Q: What is the target, and where does the binder sit?

A: It is a DUF6504 domain-containing protein from Bacillota, possibly just one domain of it. The site is a patch of strands and adjoining loops. Every structure and binding change here comes from a computer model, not from observation.

Q: The binder is an antibody Fv, numbered sequentially along each chain.

Target: MGLVDQPVQAWADAQGRPAAFLWRGVRRRVVEILDEWRELGRWWEGDPPEERYVYRVRTEDGGVYEIEYRRPAGRWFLYKVWD

Starting design: VH: EVKLHQSGAELVNPGASVKISCKAPGYLFGLFSIEWVKQRPGHGLEWIGEINPDSGETNYNEKFKDKATFTADTSSNTAYMQLSSLTSDDSAVYYCAKIDFHYWGQGTTVTVSS VL: DIELTQSPSSMYASLGERVTITCKASQDINDFLNWFQQKPGKSPKTLIYHADILEDGVPSRFSGSGSGQDYSLIISSLEFEDMGIYYCLQLDDKPLTFGGGTKLELK

Folding the sequences together gives this model.
């Protein structure tokens, strides 16, 4: 399990969930949403207000990733890569 | 059913301004940018730009940066596009779209009288 | 700016015919490509997103293919309600750009 926490280019399906993303120059097509939840930022540590829509996904090549959409930034991030 | 509701058709004089609205369901309004698109008869579709409704951050197609101004009102779940200094070239149907263009508004026809 | 060149610009086809519409990008767009259908007087409707994923509710006779710079929309057996104008859109880089459109008419 590796923390990445970097912006990624991603597409959403009609429900706003990640359908694909570009990671290390390779398109990763999502075939399954394993889990999804919402997180708030670390407001107790003085971080700016933030809401994260987090998705644990399985990709077509068998990879497992945590991808999240962060508000108010309006950007997708790859948070975690699972071994 | 997700619907983006745009304001009605506009008939306007050259040199005037017009403001088009696009209302989204509240649960979707803050998710993803609102995209704005122009379609003229005999021309294809042109991306005007987008606005992040949470932050107010905008990205304009350079072609339209002196023509269009985007705003968003989170209290009413409504985004706006103002078109300024109207000419006949601005006569078109204007669309809003959301969630990577999965959803489109019904379009707003702007006619600039000649 | 990324240019998308659609071919053909217009075509006639018969009911039941297989139709192929192409979209060529001026650079690799990493499958960040959507296909839309627009009927007269209506807004565009999404058919395919991410090059080859069929939108929910779109008939299975529609499919997308391609990669890199070369993409295709395929209608396996043309139906009457498929008449209209088809557009591709790349979402790889801003400004977002559309293809010039393909008008599909009944022969």
């Amino acid at each position: 399990m590796g923390l990445v926490d970097q912006p990624v280019q991603a597409w959403a399906d009609a429900q706003g969930r990640p359908a694909a993303f570009l990671w290390r120059g390779v398109r990763r097509r999502v075939v399954e949403i394993l889990d999804e939840w919402r997180e708030l930022g670390r407001w107790w540590e003085g971080d700016p207000p933030e809401e994260r829509y987090v998705y644990r996904v399985r990709t077509e090549d068998g990879g497992v990733y945590e991808i999240e959409y962060r508000r108010p930034a309006g950007r997708w991030f790859l948070y975690k890569v699972w071994d | 059913e997700v619907k983006l509701h745009q304001s009605g058709a506009e008939l306007v004089n050259p040199g005037a301004s017009v403001k088009i609205s696009c209302k989204a369901p509240g649960y979707l309004f803050g998710l993803f940018s609102i995209e704005w698109v122009k379609q003229r008869p005999g021309h294809g579709l042109e991306w005007i730009g987008e606005i992040n409704p949470d932050s107010g951050e905008t990205n304009y197609n350079e072609k339209f940066k002196d023509k269009a101004t985007f705003t968003a009102d989170t209290s009413s779940n409504t985004a706006y596009m103002q078109l300024s200094s109207l000419t006949s070239d601005d006569s078109a149907v204007y669309y809003c779209a959301k969630i990577d263009f999965h959803y489109w508004g019904q379009g707003t026809t702007v006619t600039v009288s000649s | 700016d990324i240019e998308l060149t659609q071919s053909p610009s217009s075509m006639y086809a018969s009911l039941g015919e297989r139709v192929t519409i192409t979209c060529k990008a001026s650079q690799d767009i990493n499958d960040f490509l959507n296909w839309f259908q627009q009927k007269p007087g209506k807004s565009p409707k999404t058919l395919i997103y991410h090059a080859d994923i069929l939108e929910d509710g779109v008939p299975s006779r529609f499919s997308g293919s391609g990669s890199g710079q070369d993409y295709s929309l395929i209608i396996s057996s043309l139906e009457f309600e498929d008449m209209g104008i088809y557009y591709c859109l790349q979402l790889d880089d801003k400004p977002l750009t559309f293809g010039g459109g393909t008008k599909l008419e009944l022969k």

The working design is the best so far. The first mutant pairs VH F32N in CDR-H1 with VL L33F in CDR-L1. VH F32 packs against target A12, G16, Y69 and W76, while VL L33 grazes W11. True or false: the swaps favor predicted binding.

A: False; they disfavor it. VH N32 only brushes A12 and Y69, and VL F33 makes no lasting contact. Losing the ring's packing with nothing to compensate may be the cost.

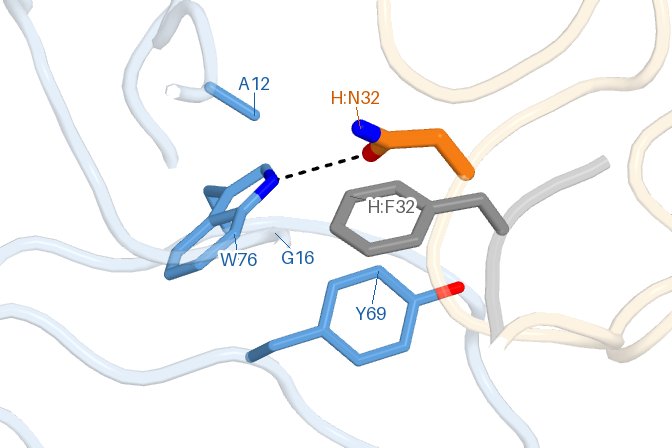
VH F32N beside target A12, G16, Y69 and W76, with the old side chain gray, the new one orange and the target blue. In every panel, a dashed line is a polar contact in that particular model; the text counts only contacts that most of the models share.

Q: Next come VL Y49K and D92N. Framework Y49 rests on target D13, and the backbone of D92, in CDR-L3, hydrogen-bonds to Q9. Would they impair predicted recognition?

A: Yes. VL N92 keeps its bond and K49 bonds to the A12 backbone, but VH H102 loses its own bond there. Lysine may displace a useful CDR-H3 contact.

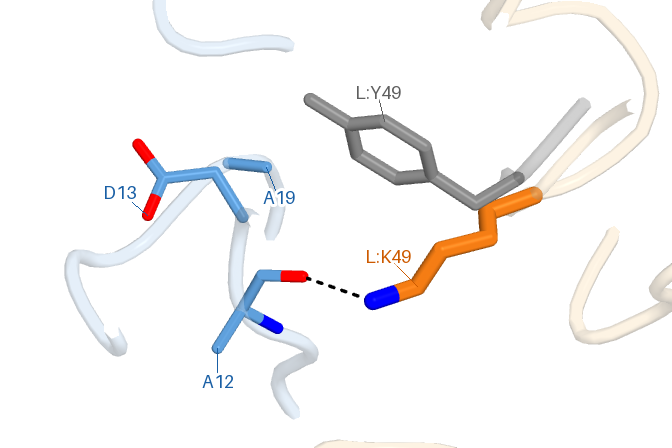
VL Y49K with target A12, D13 and A19.

Q: Take VH I99R in CDR-H3 and VL F32R in CDR-L1. I99 skims the target's A12 to G16 stretch, and F32 packs on Q9, W11 and L22. Should this mutant bind worse than the working design?

A: Yes, it is predicted to. VH R99 bonds to the A14 and Q15 backbone, and VL R32 bonds to Q9 but leaves L22. The new bonds may not repay the cost of partly burying two charges.

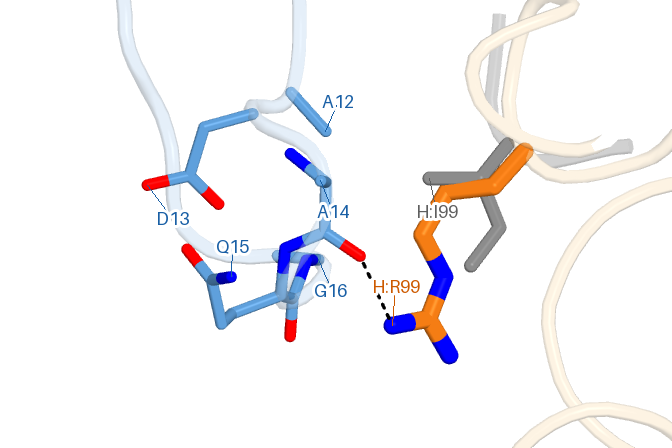
VH I99R along target A12 through G16.

Q: Consider VH G30A in CDR-H1 and S55R in CDR-H2. The G30 backbone bonds to target R71, and S55 hardly reaches P72. Is predicted binding up, down or flat?

A: Flat. VH A30 keeps the bond, and R55 lies against P72 and A73, perhaps too exposed to matter. Neither swap is kept.

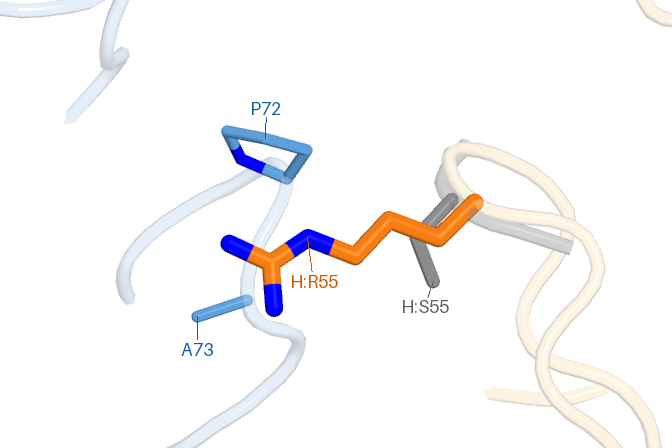
VH S55R near target P72 and A73.

Q: Now VH Y103H in CDR-H3 and VL D31G in CDR-L1. Y103 packs on target A14 and bonds to its backbone; D31 forms a salt bridge with R27. True or false: these favor modelled binding.

A: True, and both join the working design. VH H103 keeps tyrosine's contacts, while VL G31 gives up the salt bridge and VH G30 loses its bond to R71. The contacts don't explain the gain, and neither swap can be credited alone.

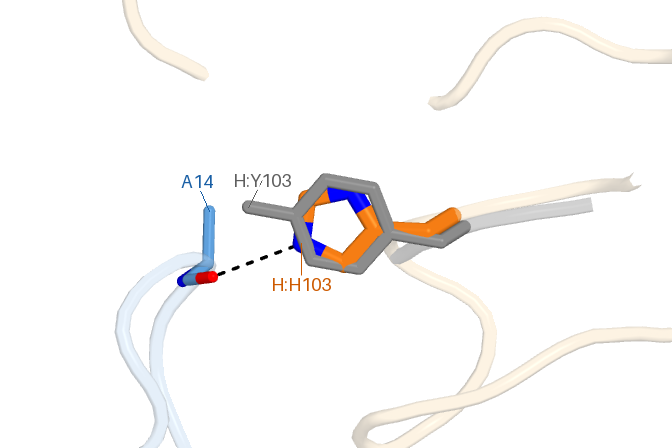
VH Y103H beside target A14.

Q: VH H102, in CDR-H3, bonds to the target's A12 backbone and packs on D13 and A14. VL D52, in CDR-L2, forms salt bridges with R27 and R29. Would VH H102K with VL D52Y impair predicted recognition?

A: Yes, severely. The model cannot place this mutant reliably, so its contacts are unknown. Removing an acid that faces two arginines is a plausible cause, as is losing histidine's fit.

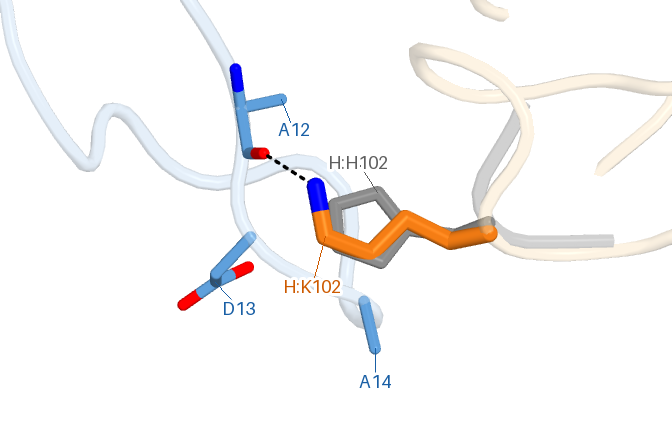
VH H102K with target A12, D13 and A14.

Q: What about VH F32L with VL F32W? The VH ring touches target A12, G16, Y69 and W76, and the VL ring Q9, W11 and L22. Should binding be worse?

A: Yes, the prediction is worse. VH L32 retains only Y69 and W76, and VL W32 shifts onto A10 and W11. Both remain hydrophobic, so shape probably matters too.

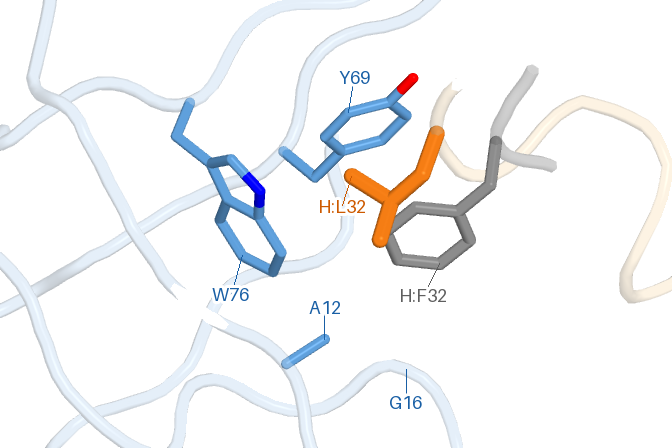
VH F32L among target A12, G16, Y69 and W76.

Q: Another mutant combines VH F32I, replacing that same VH ring, with VL D52Y, replacing the partner of target R27 and R29. Up, down or flat in the model?

A: Sharply down. VH I32 holds only Y69, and VL Y52 packs on R27 without balancing its charge. Both D52Y mutants fall steeply, which suggests the acid matters, though it is never swapped alone.

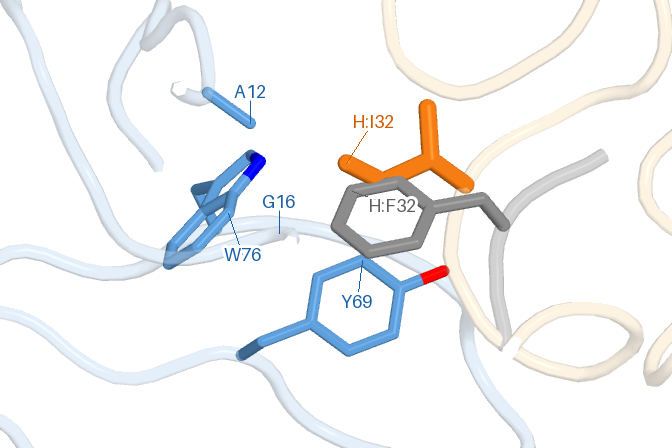
VH F32I among target A12, G16, Y69 and W76.

Q: Next are VH H103W and, in CDR-L2, VL E55F. H103 packs on and bonds to target A14, which E55 scarcely touches. True or false: they favor predicted binding.

A: False; they disfavor it. VH W103 keeps the backbone bond, and both new rings rest on A14. The contacts show no clear cause, though two large rings may crowd this loop.

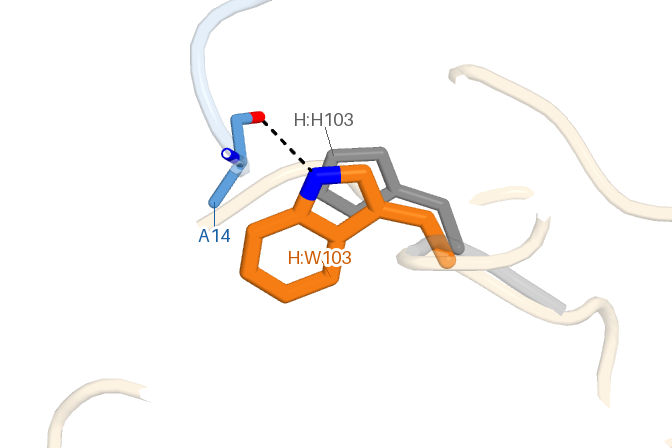
VH H103W beside target A14.

Q: VH G30 now only grazes target R71, and VH N52, in CDR-H2, bonds to the P72 and A73 backbone. Would G30T with N52Y impair modelled recognition?

A: It would. VH T30 bonds to R71, but Y52 merely leans on G74. A small amide probably suits that loop's exposed backbone better.

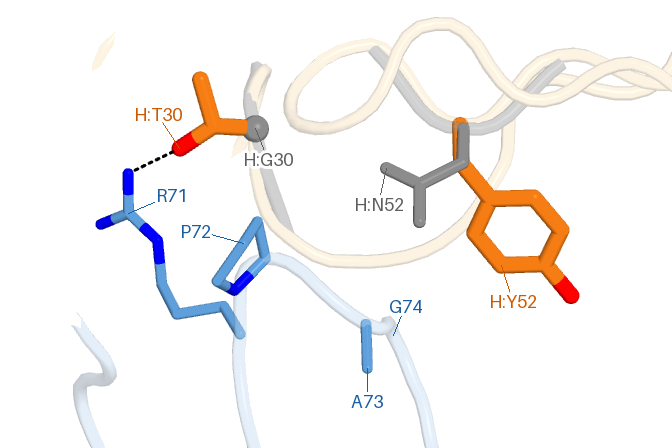
VH N52Y and G30T with target R71, P72, A73 and G74.

Q: Suppose VH G30T, at that light contact with target R71, comes with VL N30G in CDR-L1, where asparagine packs on L22. Should this bind worse?

A: Yes, predicted binding is weaker. VH T30 hardly reaches R71 here, VH L31 slips off it, and VL G30 leaves L22. Lost packing is the likely reason.

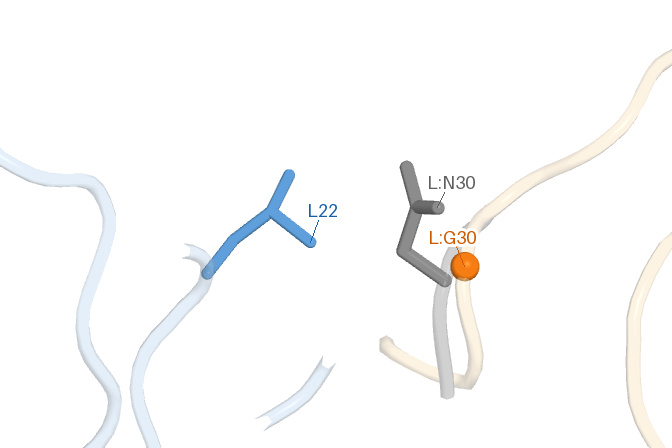
VL N30G near target L22.

Q: Take VH D54Y in CDR-H2 with VL N30K. D54 forms a salt bridge with target R71 and packs on P72, and N30 rests on L22. Which way does predicted binding go?

A: Down. VH Y54 packs on R71 and P72, while VL K30 only skims Q9, W11 and L22. Giving up the charge pair may hurt, as may the looser contact with L22.

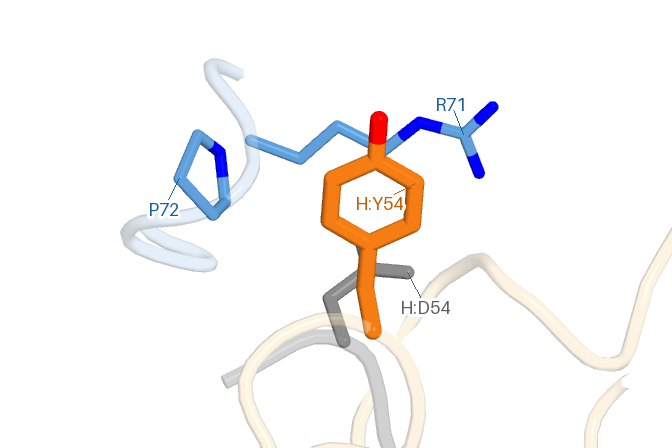
VH D54Y with target R71 and P72.

Q: Now VH L31E in CDR-H1 with VL F32R. L31 packs on target Y53, Y69 and R71, and F32 on Q9, W11 and L22. True or false: these favor computed binding.

A: False; they disfavor it. VH E31 bonds to Y53 but leaves Y69, and VL R32 retains only W11. These aromatic surfaces seem to prefer nonpolar partners.

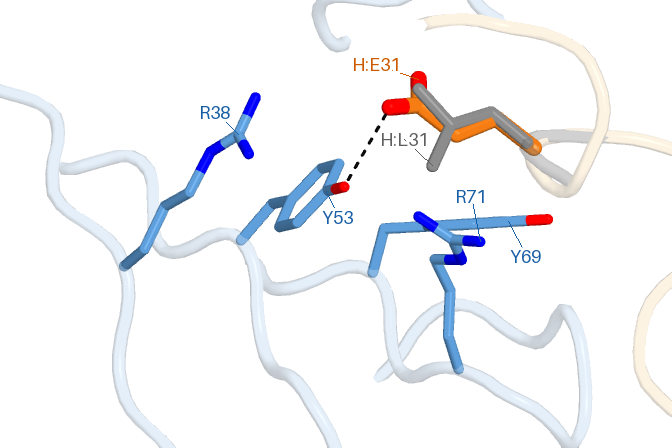
VH L31E with target Y53, Y69 and R71.

Q: VH G30W is a single swap, at the glycine that grazes target R71. Would it impair predicted recognition?

A: No, recognition improves, and it enters the working design. VH W30 packs on Y53, Y69 and R71 and takes over the backbone bond to Y69 from VH F32, while VH L31 moves toward G16. The broad indole probably covers the tyrosines and the arginine's flat face better than leucine does.

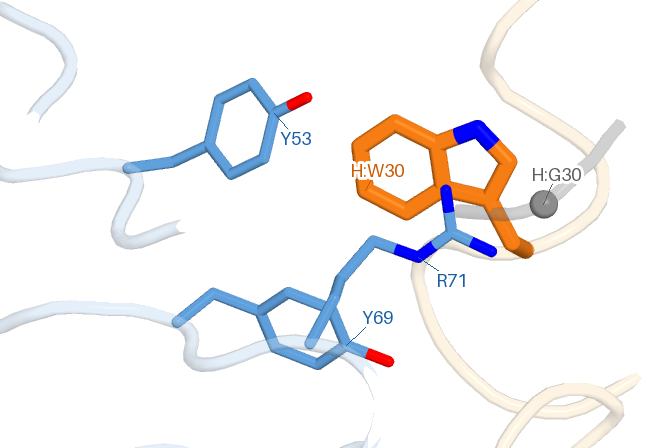
VH G30W with target Y53, Y69 and R71.

Q: VH F32 now packs on target W11, A12, G16 and W76, and VL D92 forms a salt bridge with R27. Should VH F32G with VL D92S bind worse?

A: No, it is predicted to bind better, and both swaps stay. The VH G32 backbone bonds to Y69, and VL S92 just brushes Q9. VH Y27 gains packing on Q15, and VH D100 on W11. Unlike the earlier replacements for this ring, glycine arrives with W30 in place and may let the loop settle around it. The serine could also contribute.

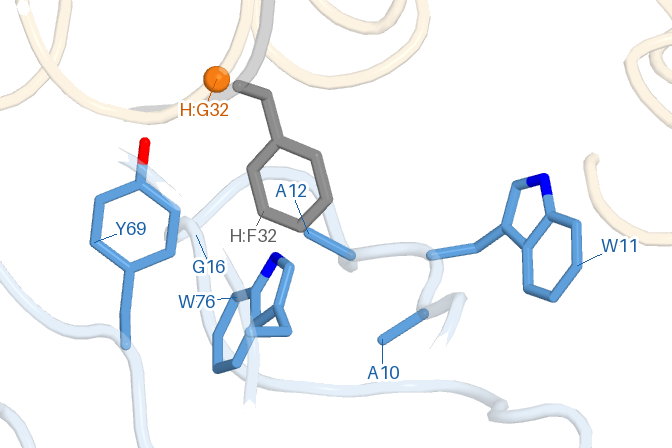
VH F32G with target W11, A12, G16, Y69 and W76.

Q: VH D100, in CDR-H3, packs on target W11 and bonds to the A12 backbone. The backbone of VL L91, in CDR-L3, bonds to W11. Is predicted binding up, down or flat with VH D100G and VL L91Y?

A: Far down. VL Y91 packs on and bonds to W11, but VH G100 loses contact, and VL N30 and G31 lose backbone bonds to R27. Removing aspartate's grip or wedging in tyrosine could each unsettle the center of the site.

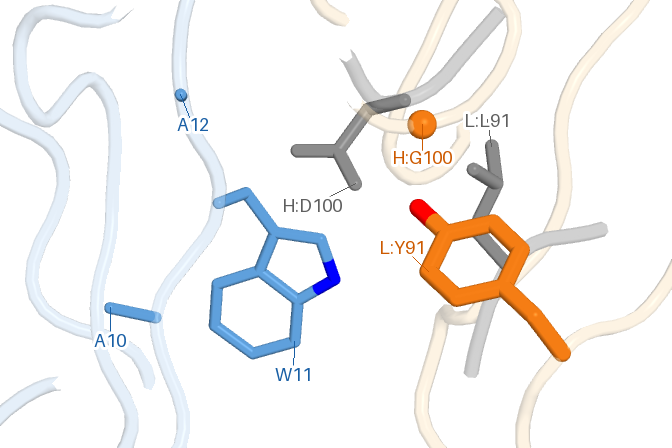
VL L91Y and VH D100G with target A10, W11 and A12.

Q: VH W30N replaces the ring lying on target Y53, Y69 and R71. True or false: it favors modelled binding.

A: False; it strongly disfavors it. VH N30 hydrogen-bonds to R71 but leaves both tyrosines. This isolated swap suggests that broad packing is worth much more here than added hydrogen bonds.

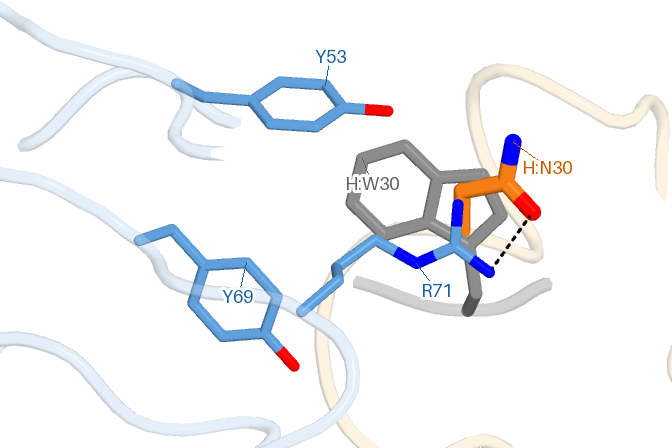
VH W30N with target Y53, Y69 and R71.

Q: VH H103L replaces the histidine bonded to the target's A14 backbone. Would it impair predicted recognition?

A: Yes. VH L103 makes no stable contact. Leucine's side chain cannot hydrogen-bond, which likely explains the loss.

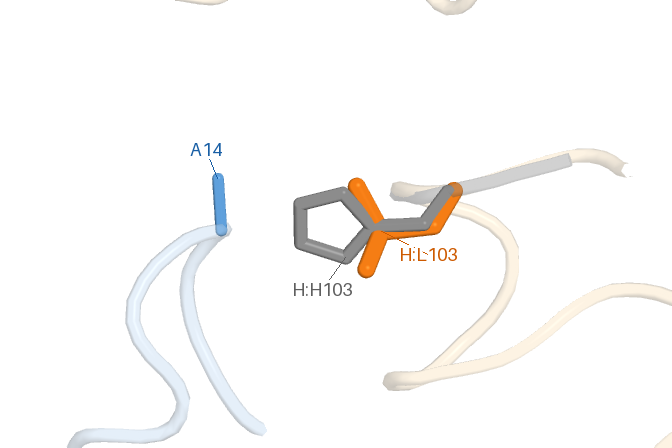
VH H103L beside target A14.

Q: Which design is best overall?

A: The one carrying VH G30W, F32G and Y103H with VL D31G and D92S. It is predicted to bind far better than the start, with a confidently modelled interface.

Final design: VH: EVKLHQSGAELVNPGASVKISCKAPGYLFWLGSIEWVKQRPGHGLEWIGEINPDSGETNYNEKFKDKATFTADTSSNTAYMQLSSLTSDDSAVYYCAKIDFHHWGQGTTVTVSS VL: DIELTQSPSSMYASLGERVTITCKASQDINGFLNWFQQKPGKSPKTLIYHADILEDGVPSRFSGSGSGQDYSLIISSLEFEDMGIYYCLQLSDKPLTFGGGTKLELK

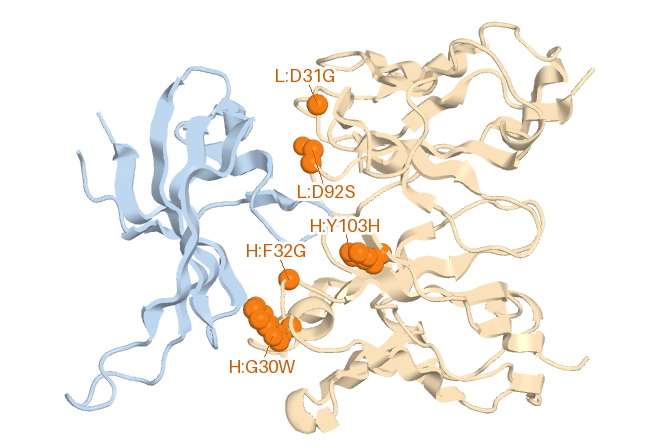
The final complex, with the target pale blue, the binder pale orange and side chains that differ from the start as orange spheres.

Q: What does this target want from a binder?

A: The predictions most clearly favor tryptophan at VH 30, covering target Y53, Y69 and R71, and support a compact hydrogen-bonding ring, histidine, at VH 103 for the A14 backbone.

The remaining evidence comes from paired swaps and is less certain. It favors VH D100 and H102 gripping the A12 backbone, VH N52 bonding to the loop around G74, and acids at VH 54 and VL 52 facing R71 and R29. Nonpolar VH L31 and VL F32 suit Y69 and W11. Glycine at VH 32 is favored in the presence of W30, and the best design has small neutral residues at VL 31 and 92, so not every salt bridge needs keeping.

The predictions argue against charges on the aromatic patches, extra bulk around A14, and tyrosine in place of the acids at VH 54 and VL 52.